Target, a DUF5069 domain-containing protein from the Terrabacteria group: MSPENNSSSEEEFQPRPRDLVIGGIPWIARMSDKARAKANGSIGEYIYPCPVDRRVLAELGISAEEFLAMSVQVETDAALVEQVRERRQNPPEAVDA

Starting nanobody: QVQLQESGGGLVQAGGSLRLSCAASGTISVILRSGWYRQAPGKERELVAGINFFGRTNYADSVKGRFTISRDNAKNTVYLQMNSLKPEDTAVYYCAVEAVGLGPDSGLYLYWGQGTQVTVSS

Here is the predicted structure of the unmutated complex.
């Protein structure tokens, strides 16, 4: 007799760890988790882009909007890394403030 | 939390070379940028060279073509190769690292080394 639902709660959003590196690039695994969660409305109390996200994006030369679009479009970390690396090789033209 | 140890400074004749090293130790988090700054007597501290986690570099105009910054992620070490040294390169050189904290107070932290003297004689 166990009337309670014994499921573990997998519904709370939690991004991957801060120190996880994919493709030699720190932070983007975690940041992509948050970007996707923001896009689908499940981000909860996490913030995208947070202050660290903004600094990482500046160092990558990618806007928060562009990175969110990449994160939603790809299905794997490898595909994300490939898109981020392509931006390093072909940065967008400068746009006036 | 993060300790930076510079090495490789010293006295060298003009036209010579030196390689500075900066080893990071302690509770090491995500390092976003590493760099070298210098300060000559009576002058303000200035950026010499920087490198970010993505490998992009930047250099002061006065050192372009002579100095090269690089890093070894496996050793958490940043290097400054200084070639064709001139007397005006004489300064205390400081390593700096900007990193993300892993502790309960996450954020961006700037760490400095103690400095290493570089003296270039004519």
């Amino acid at each position: 007799m166990s009337p309670e639902n014994n499921s573990s709660s997998e519904e709370e959003f939690q991004p991957r760890p801060r120190d996880l590196v994919i493709g030699g690039i720190p932070w983007i695994a975690r940041m992509s988790d948050k970007a996707r969660a923001k896009a689908n409305g499940s981000i909860g109390e996490y913030i995208y882009p947070c202050p660290v996200d903004r600094r990482v994006l500046a160092e990558l030369g990618i806007s928060a909007e562009e990175f969110l679009a990449m994160s939603v479009q790809v299905e794997t970390d490898a595909a994300l890394v490939e898109q981020v690396r392509e931006r390093r090789q072909n940065p967008p033209e400068a746009v006036d403030a | 939390q993060v300790q930076l140890q510079e090495s490789g400074g010293g006295l060298v004749q003009a036209g010579g070379s030196l390689r500075l090293s900066c080893a990071a130790s302690g509770t090491i988090s995500v390092i976003l940028r590493s760099g070298w700054y210098r300060q000559a007597p009576g002058k303000e501290r200035e950026l010499v060279a920087g490198i970010n986690f993505f490998g992009r570099t930047n250099y002061a105009d006065s050192v372009k073509g002579r100095f090269t910054i690089s890093r070894d992620n496996a050793k958490n070490t940043v290097y400054l190769q200084m070639n064709s040294l001139k007397p005006e390169d004489t300064a205390v050189y400081y390593c700096a690292v900007e990193a993300v904290g892993l502790g309960p107070d996450s954020g961006l932290y700037l760490y400095w080394g103690q400095g290493t003297q570089v003296t270039v004689s004519s």

The site on the target combines helical residues V52, R55, V56, E59, L60 and R88 with loop residues R18, D19, I25, P26 and W27. Residues are numbered sequentially along each chain, with no antibody scheme, and all mutations are in the nanobody, whose starting sequence is the first lead. Every structure and outcome here comes from computation, and no affinity has been measured.

## Design 1

With F54->P/R56->I, both in CDR2, computed binding goes down. In the lead, F54 rests against target I25, L60, V84 and R88, and its backbone hydrogen-bonds to R88, while binder R56 only grazes the surface. The variant cannot be placed reliably. Proline removes the aromatic ring and restricts the backbone, either of which could unsettle the loop.

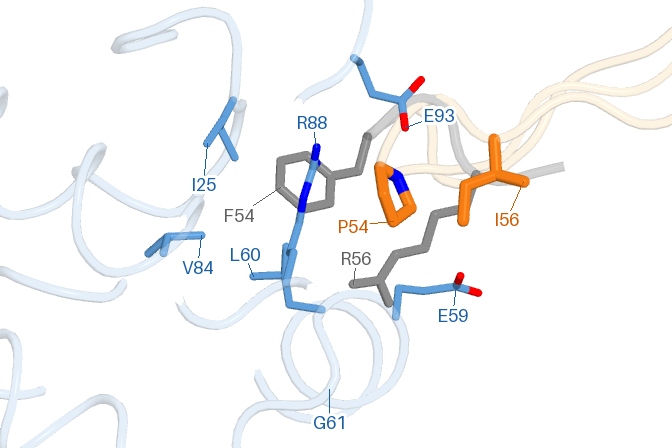
F54->P/R56->I near target I25, E59, L60 and R88, with old side chains gray, new ones orange and target residues blue. In every panel, a dashed line is a polar contact in that particular model; a bond that most other predictions lack is treated as absent in the text.

## Design 2

R33->Q/F54->Y comes out far behind in the prediction. CDR1 residue R33 lies near the like-charged target R55 but also forms a salt bridge with target E59, and neutral glutamine gives up both. Tyrosine brings a hydroxyl to the largely nonpolar surroundings of F54. With no dependable model of the complex, either could be responsible.

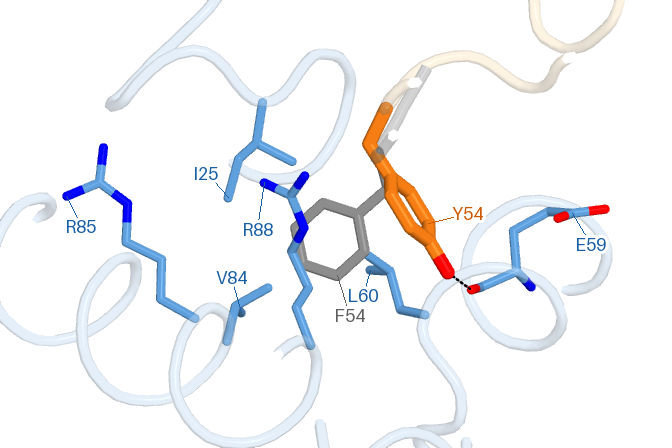
F54->Y beside target I25, L60, V84 and R88.

## Design 3

Computed binding goes down sharply for V30->I/V100->T. The lead's V30, in CDR1, touches target P26, and V100, in CDR3, lies against target W27 and V52. No convincing bound arrangement emerges. Threonine puts a polar group at a hydrophobic contact, though the bulkier isoleucine may also fit poorly.

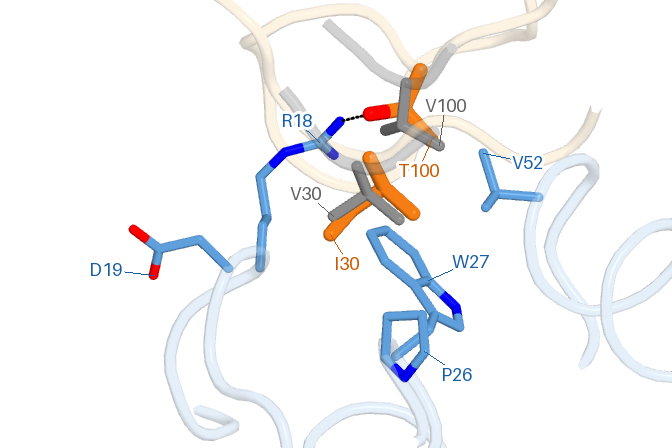
V30->I/V100->T with target P26, W27 and V52.

## Design 4

F53->E/E98->I falls far behind in the prediction, with no trustworthy pose. F53 in CDR2 covers target I25, P26, V56, E59 and L60, so glutamate would put a charge on a mostly oily patch, next to another acid. In CDR3, isoleucine cannot keep the salt bridge from E98 to target R55.

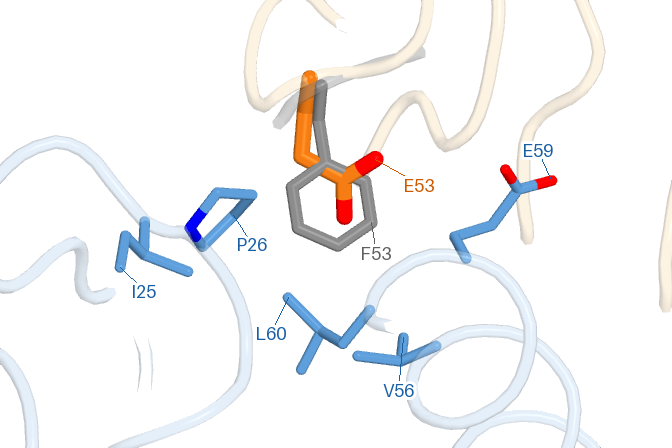
F53->E, laid onto the earlier design's pose, with target I25, P26, V56, E59 and L60.

## Design 5

For the CDR1 pair S29->A/L32->F, computed binding goes up. S29 has no stable partner, whereas A29 leans on target R18. F32 keeps the leucine's contacts with target R55 and V56 and also reaches V52, suggesting that the ring covers this helix better. Binder L102 gains target D19, while binder N52 loses target E59 and F53 loses target V56. This becomes the current lead.

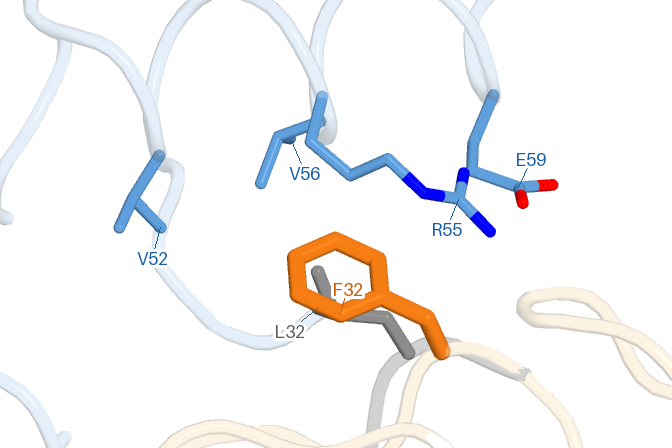
L32->F against target V52, R55, V56 and E59.

## Design 6

F32->E/F54->M sends computed binding far down, and the model finds no reliable placement. Glutamate would set a charge against the target valines under F32. Methionine stays hydrophobic but is more flexible than F54, which here touches target I25, E59, L60 and R88. The charge looks the harsher change, although the two are not separated.

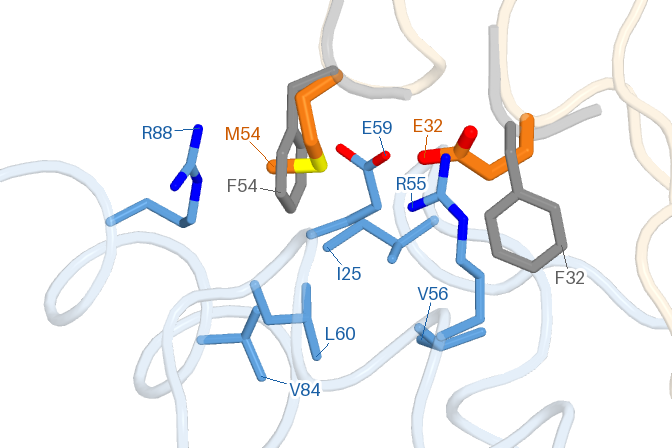
F32->E/F54->M, laid onto the earlier design's pose, near target I25, R55, V56, E59 and L60.

## Design 7

The CDR3 mutations V100->Y/L102->Q come out behind in the prediction. Y100 still meets target V52, but Q102 loses the leucine's hold on target R18 and D19. Binder A29 and S106 also let go of R18, and V30 of target P26. The grip on the target's loops appears to loosen as a whole.

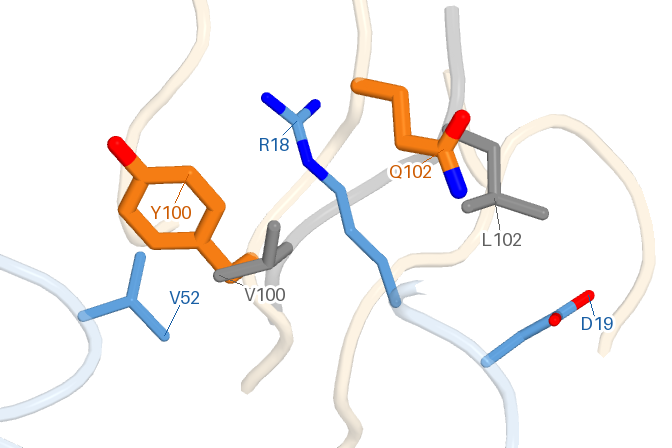
V100->Y/L102->Q with target R18, D19 and V52.

## Design 8

With F53->H/E98->Y, computed binding goes down steeply and the pose is uncertain. Histidine keeps a ring where F53 meets target I25, P26 and E59, but a smaller, more polar one. Tyrosine cannot replace the charge pairing between E98 and target R55.

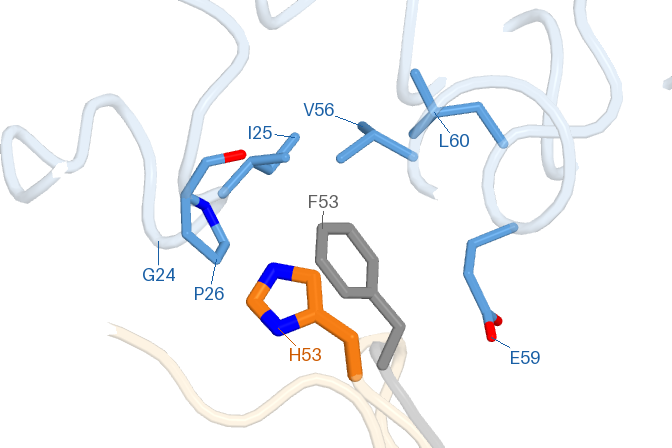
F53->H, laid onto the earlier design's pose, near target I25, P26 and E59.

## Design 9

A29->E/F54->Y ends up behind in the prediction. E29 adds a salt bridge to target R18. Y54 hydrogen-bonds to the backbone of target E59 and keeps L60 and R88, but leaves I25. The nanobody shifts: its N52 regains a hydrogen bond to E59, while V100 comes off target V52 and L102 off target D19. The new polar bonds apparently do not repay the lost packing.

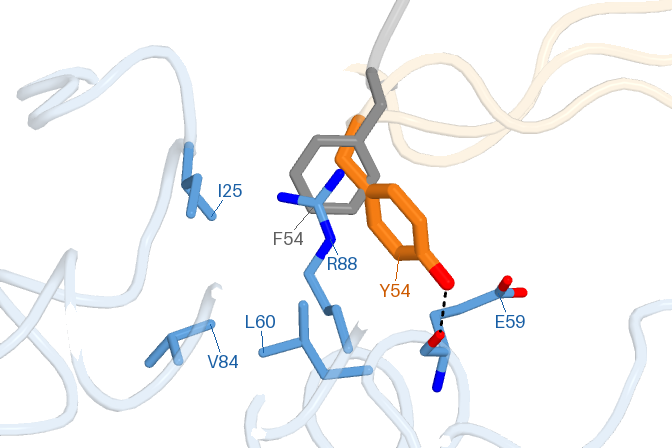
F54->Y beside target I25, E59, L60 and R88.

## Design 10

Computed binding goes a long way down with F53->P/V100->I, for which no credible complex is found. Proline takes away the ring over target I25 and P26 and constrains CDR2. Isoleucine at target V52 seems a milder change, but its own effect is unknown.

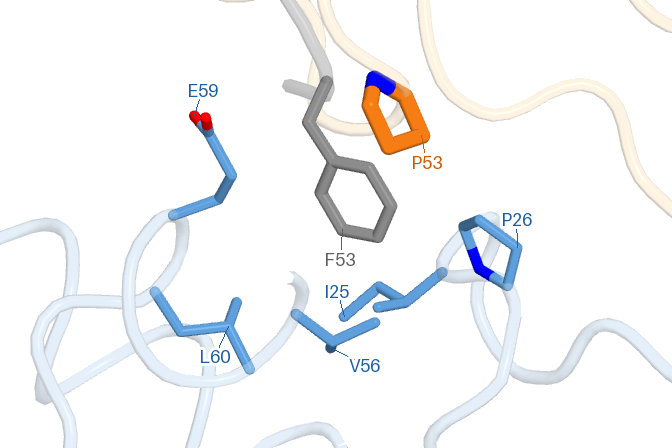
F53->P with target I25, P26, V56 and E59.

## Design 11

F32->W/E98->Q comes out far behind in the prediction, without a settled pose. Tryptophan may be too large for the place F32 occupies on target V52, R55 and V56. Glutamine keeps the shape of E98 but lacks the charge that pairs with target R55.

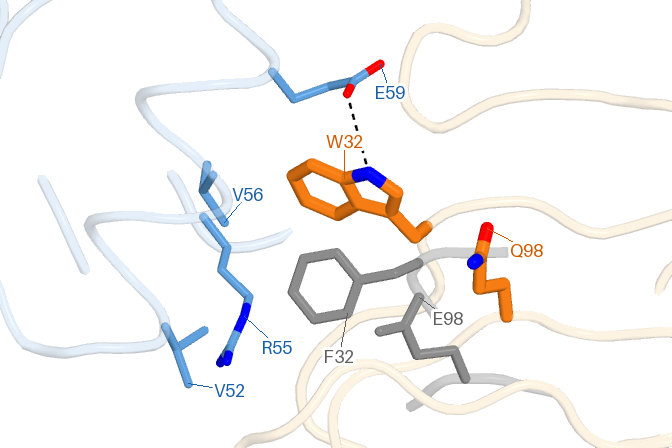
F32->W/E98->Q near target V52, R55, V56 and E59.

## Design 12

F54->L/L108->I comes out ahead in the prediction. L54 keeps target L60 and R88 while giving up I25 and E59. In CDR3, I108 lies against target R55 just as leucine does, and the backbone of G103 gains a hydrogen bond to target R18. The side-chain contacts alone do not explain the gain. Both mutations join the current lead.

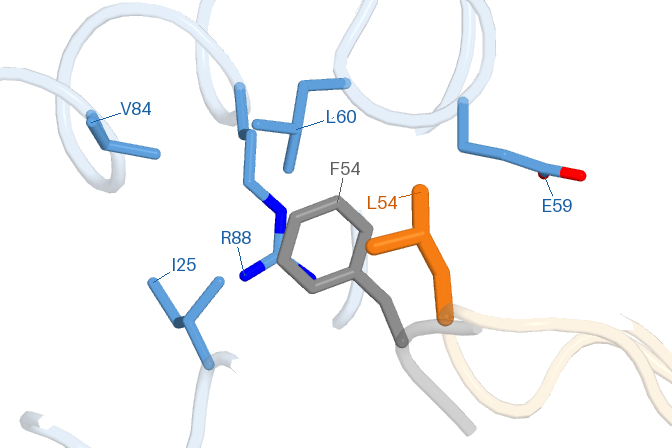
F54->L with target I25, E59, L60 and R88.

## Design 13

Under A29->V/F53->Y, computed binding goes down. V29 reaches target W27 as well as R18. Y53 adds target I25 and V56 to the phenylalanine's contacts and hydrogen-bonds to the backbone of P26, while binder L102 loses target D19. The added contacts leave the drop unexplained, though burying a hydroxyl or crowding position 29 could carry a cost.

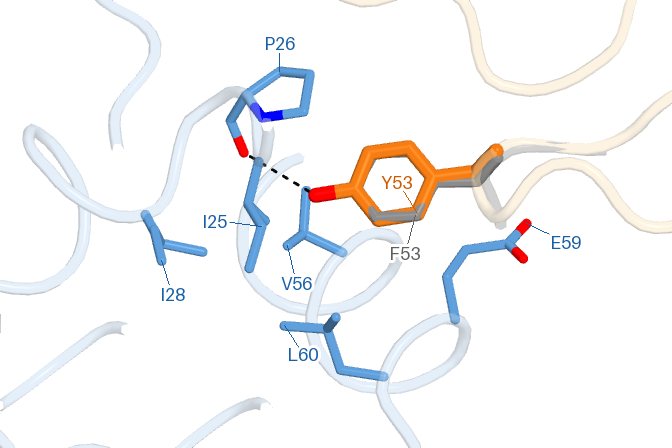
F53->Y among target I25, P26, V56, E59 and L60.

## Design 14

Computed binding goes up with G101->A/G107->P in CDR3. The backbone of G101 hydrogen-bonds to target R18, which A101 only brushes, and position 107 has no lasting target contact before or after. Contacts therefore offer no explanation, but replacing flexible glycines may help hold the loop in shape. This design takes over as the current lead.

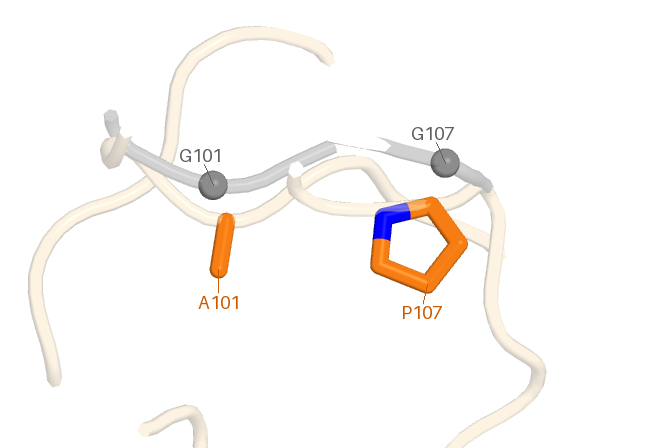
G101->A/G107->P, with no target residue near enough to be drawn.

## Design 15

V30->W/G103->Y moves ahead in the prediction. W30 keeps the valine's contacts with target P26 and W27, extends to V56 and hydrogen-bonds to the backbone of R18. The indole plausibly suits this spot because it offers both a broad face and an NH donor. Y103 retains the glycine's backbone bond to R18.

Elsewhere, binder A29 gains target D19, and binder N52 and L54 engage target E59, while F53 leaves target L60 and V100 leaves target V52. Both mutations are carried into the current lead.

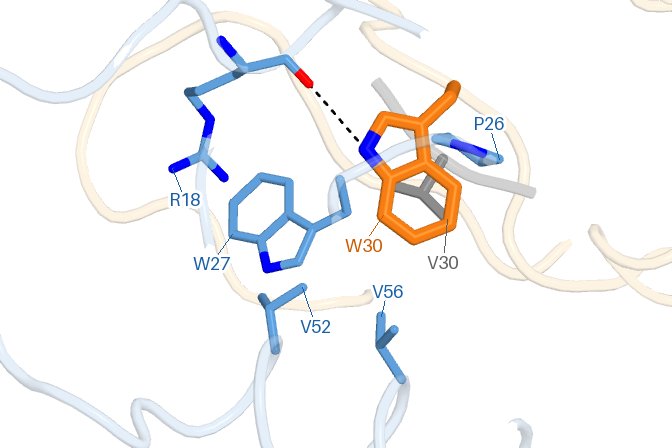
V30->W with target R18, P26, W27 and V56.

## Design 16

F32->Q/S106->N takes computed binding down by a large margin. F32 spans target R55, V56 and E59, but Q32 keeps only R55. In CDR3, N106 loses the serine's backbone hydrogen bond to target R18. Binder W30 and Y103 lose their bonds to R18 too, and I108 leaves target V52, so both the helix and loop contacts seem to suffer.

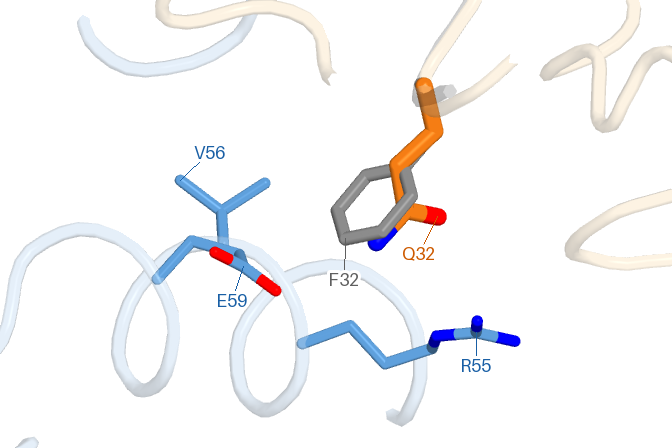
F32->Q beside target R55, V56 and E59.

## Design 17

N52->Y/I108->M comes out about level in the prediction. In CDR2, Y52 swaps a hydrogen bond to target E59 for packing against it, and M108 touches target V52 and R55 as isoleucine does. Binder L54 trades target E59 for I25, F32 loses target V56, and binder R56 moves away from the like-charged target R88. These changes may cancel, and the current lead stays.

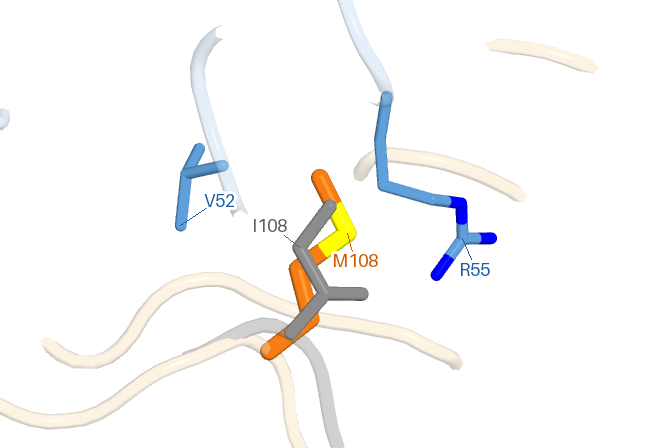
I108->M with target V52 and R55.

## The final design

The best overall is design 15: QVQLQESGGGLVQAGGSLRLSCAASGTIAWIFRSGWYRQAPGKERELVAGINFLGRTNYADSVKGRFTISRDNAKNTVYLQMNSLKPEDTAVYYCAVEAVALYPDSPIYLYWGQGTQVTVSS

It carries S29->A/V30->W/L32->F/F54->L/G101->A/G103->Y/G107->P/L108->I. It comes out far ahead of the start in the prediction, and its interface is modelled with confidence.

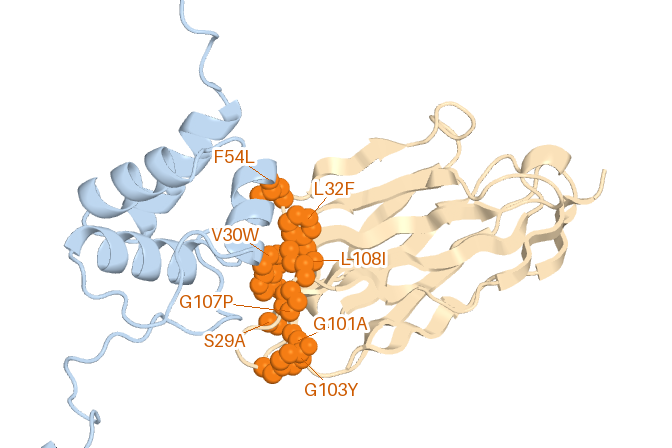
The whole final complex, with the target pale blue, the binder pale orange and side chains that differ from the start as orange spheres.

## What the target wants

The predictions favor hydrophobic cover across the target's helices and the neighboring loop. On the binder, that means W30 over target P26, W27 and V56, F32 along R55, V56 and E59, F53 over P26, V56 and E59, and L54 against L60 and R88. Binder position 108 takes isoleucine, or apparently methionine, against target V52 and R55.

Polar anchors surround this core. Binder E98 pairs with target R55, and every design that removes the acid falls far behind in the prediction. In the final model, target R18 hydrogen-bonds to the CDR3 backbone at A101, Y103 and S106. The favored design also has a small A29 beside R18, L102 on target D19 and a CDR3 with fewer glycines.

The predictions argue against polar or charged residues at binder positions 32, 53 and 102, tryptophan at 32, proline at 53 or 54, tyrosine at either, and larger side chains at 29. Designs replacing V100 also fare worse in the computation. Because every design changes two residues together, these preferences are inferred from pairs, and designs 9 and 13 show that a new salt bridge or hydrogen bond need not raise computed binding.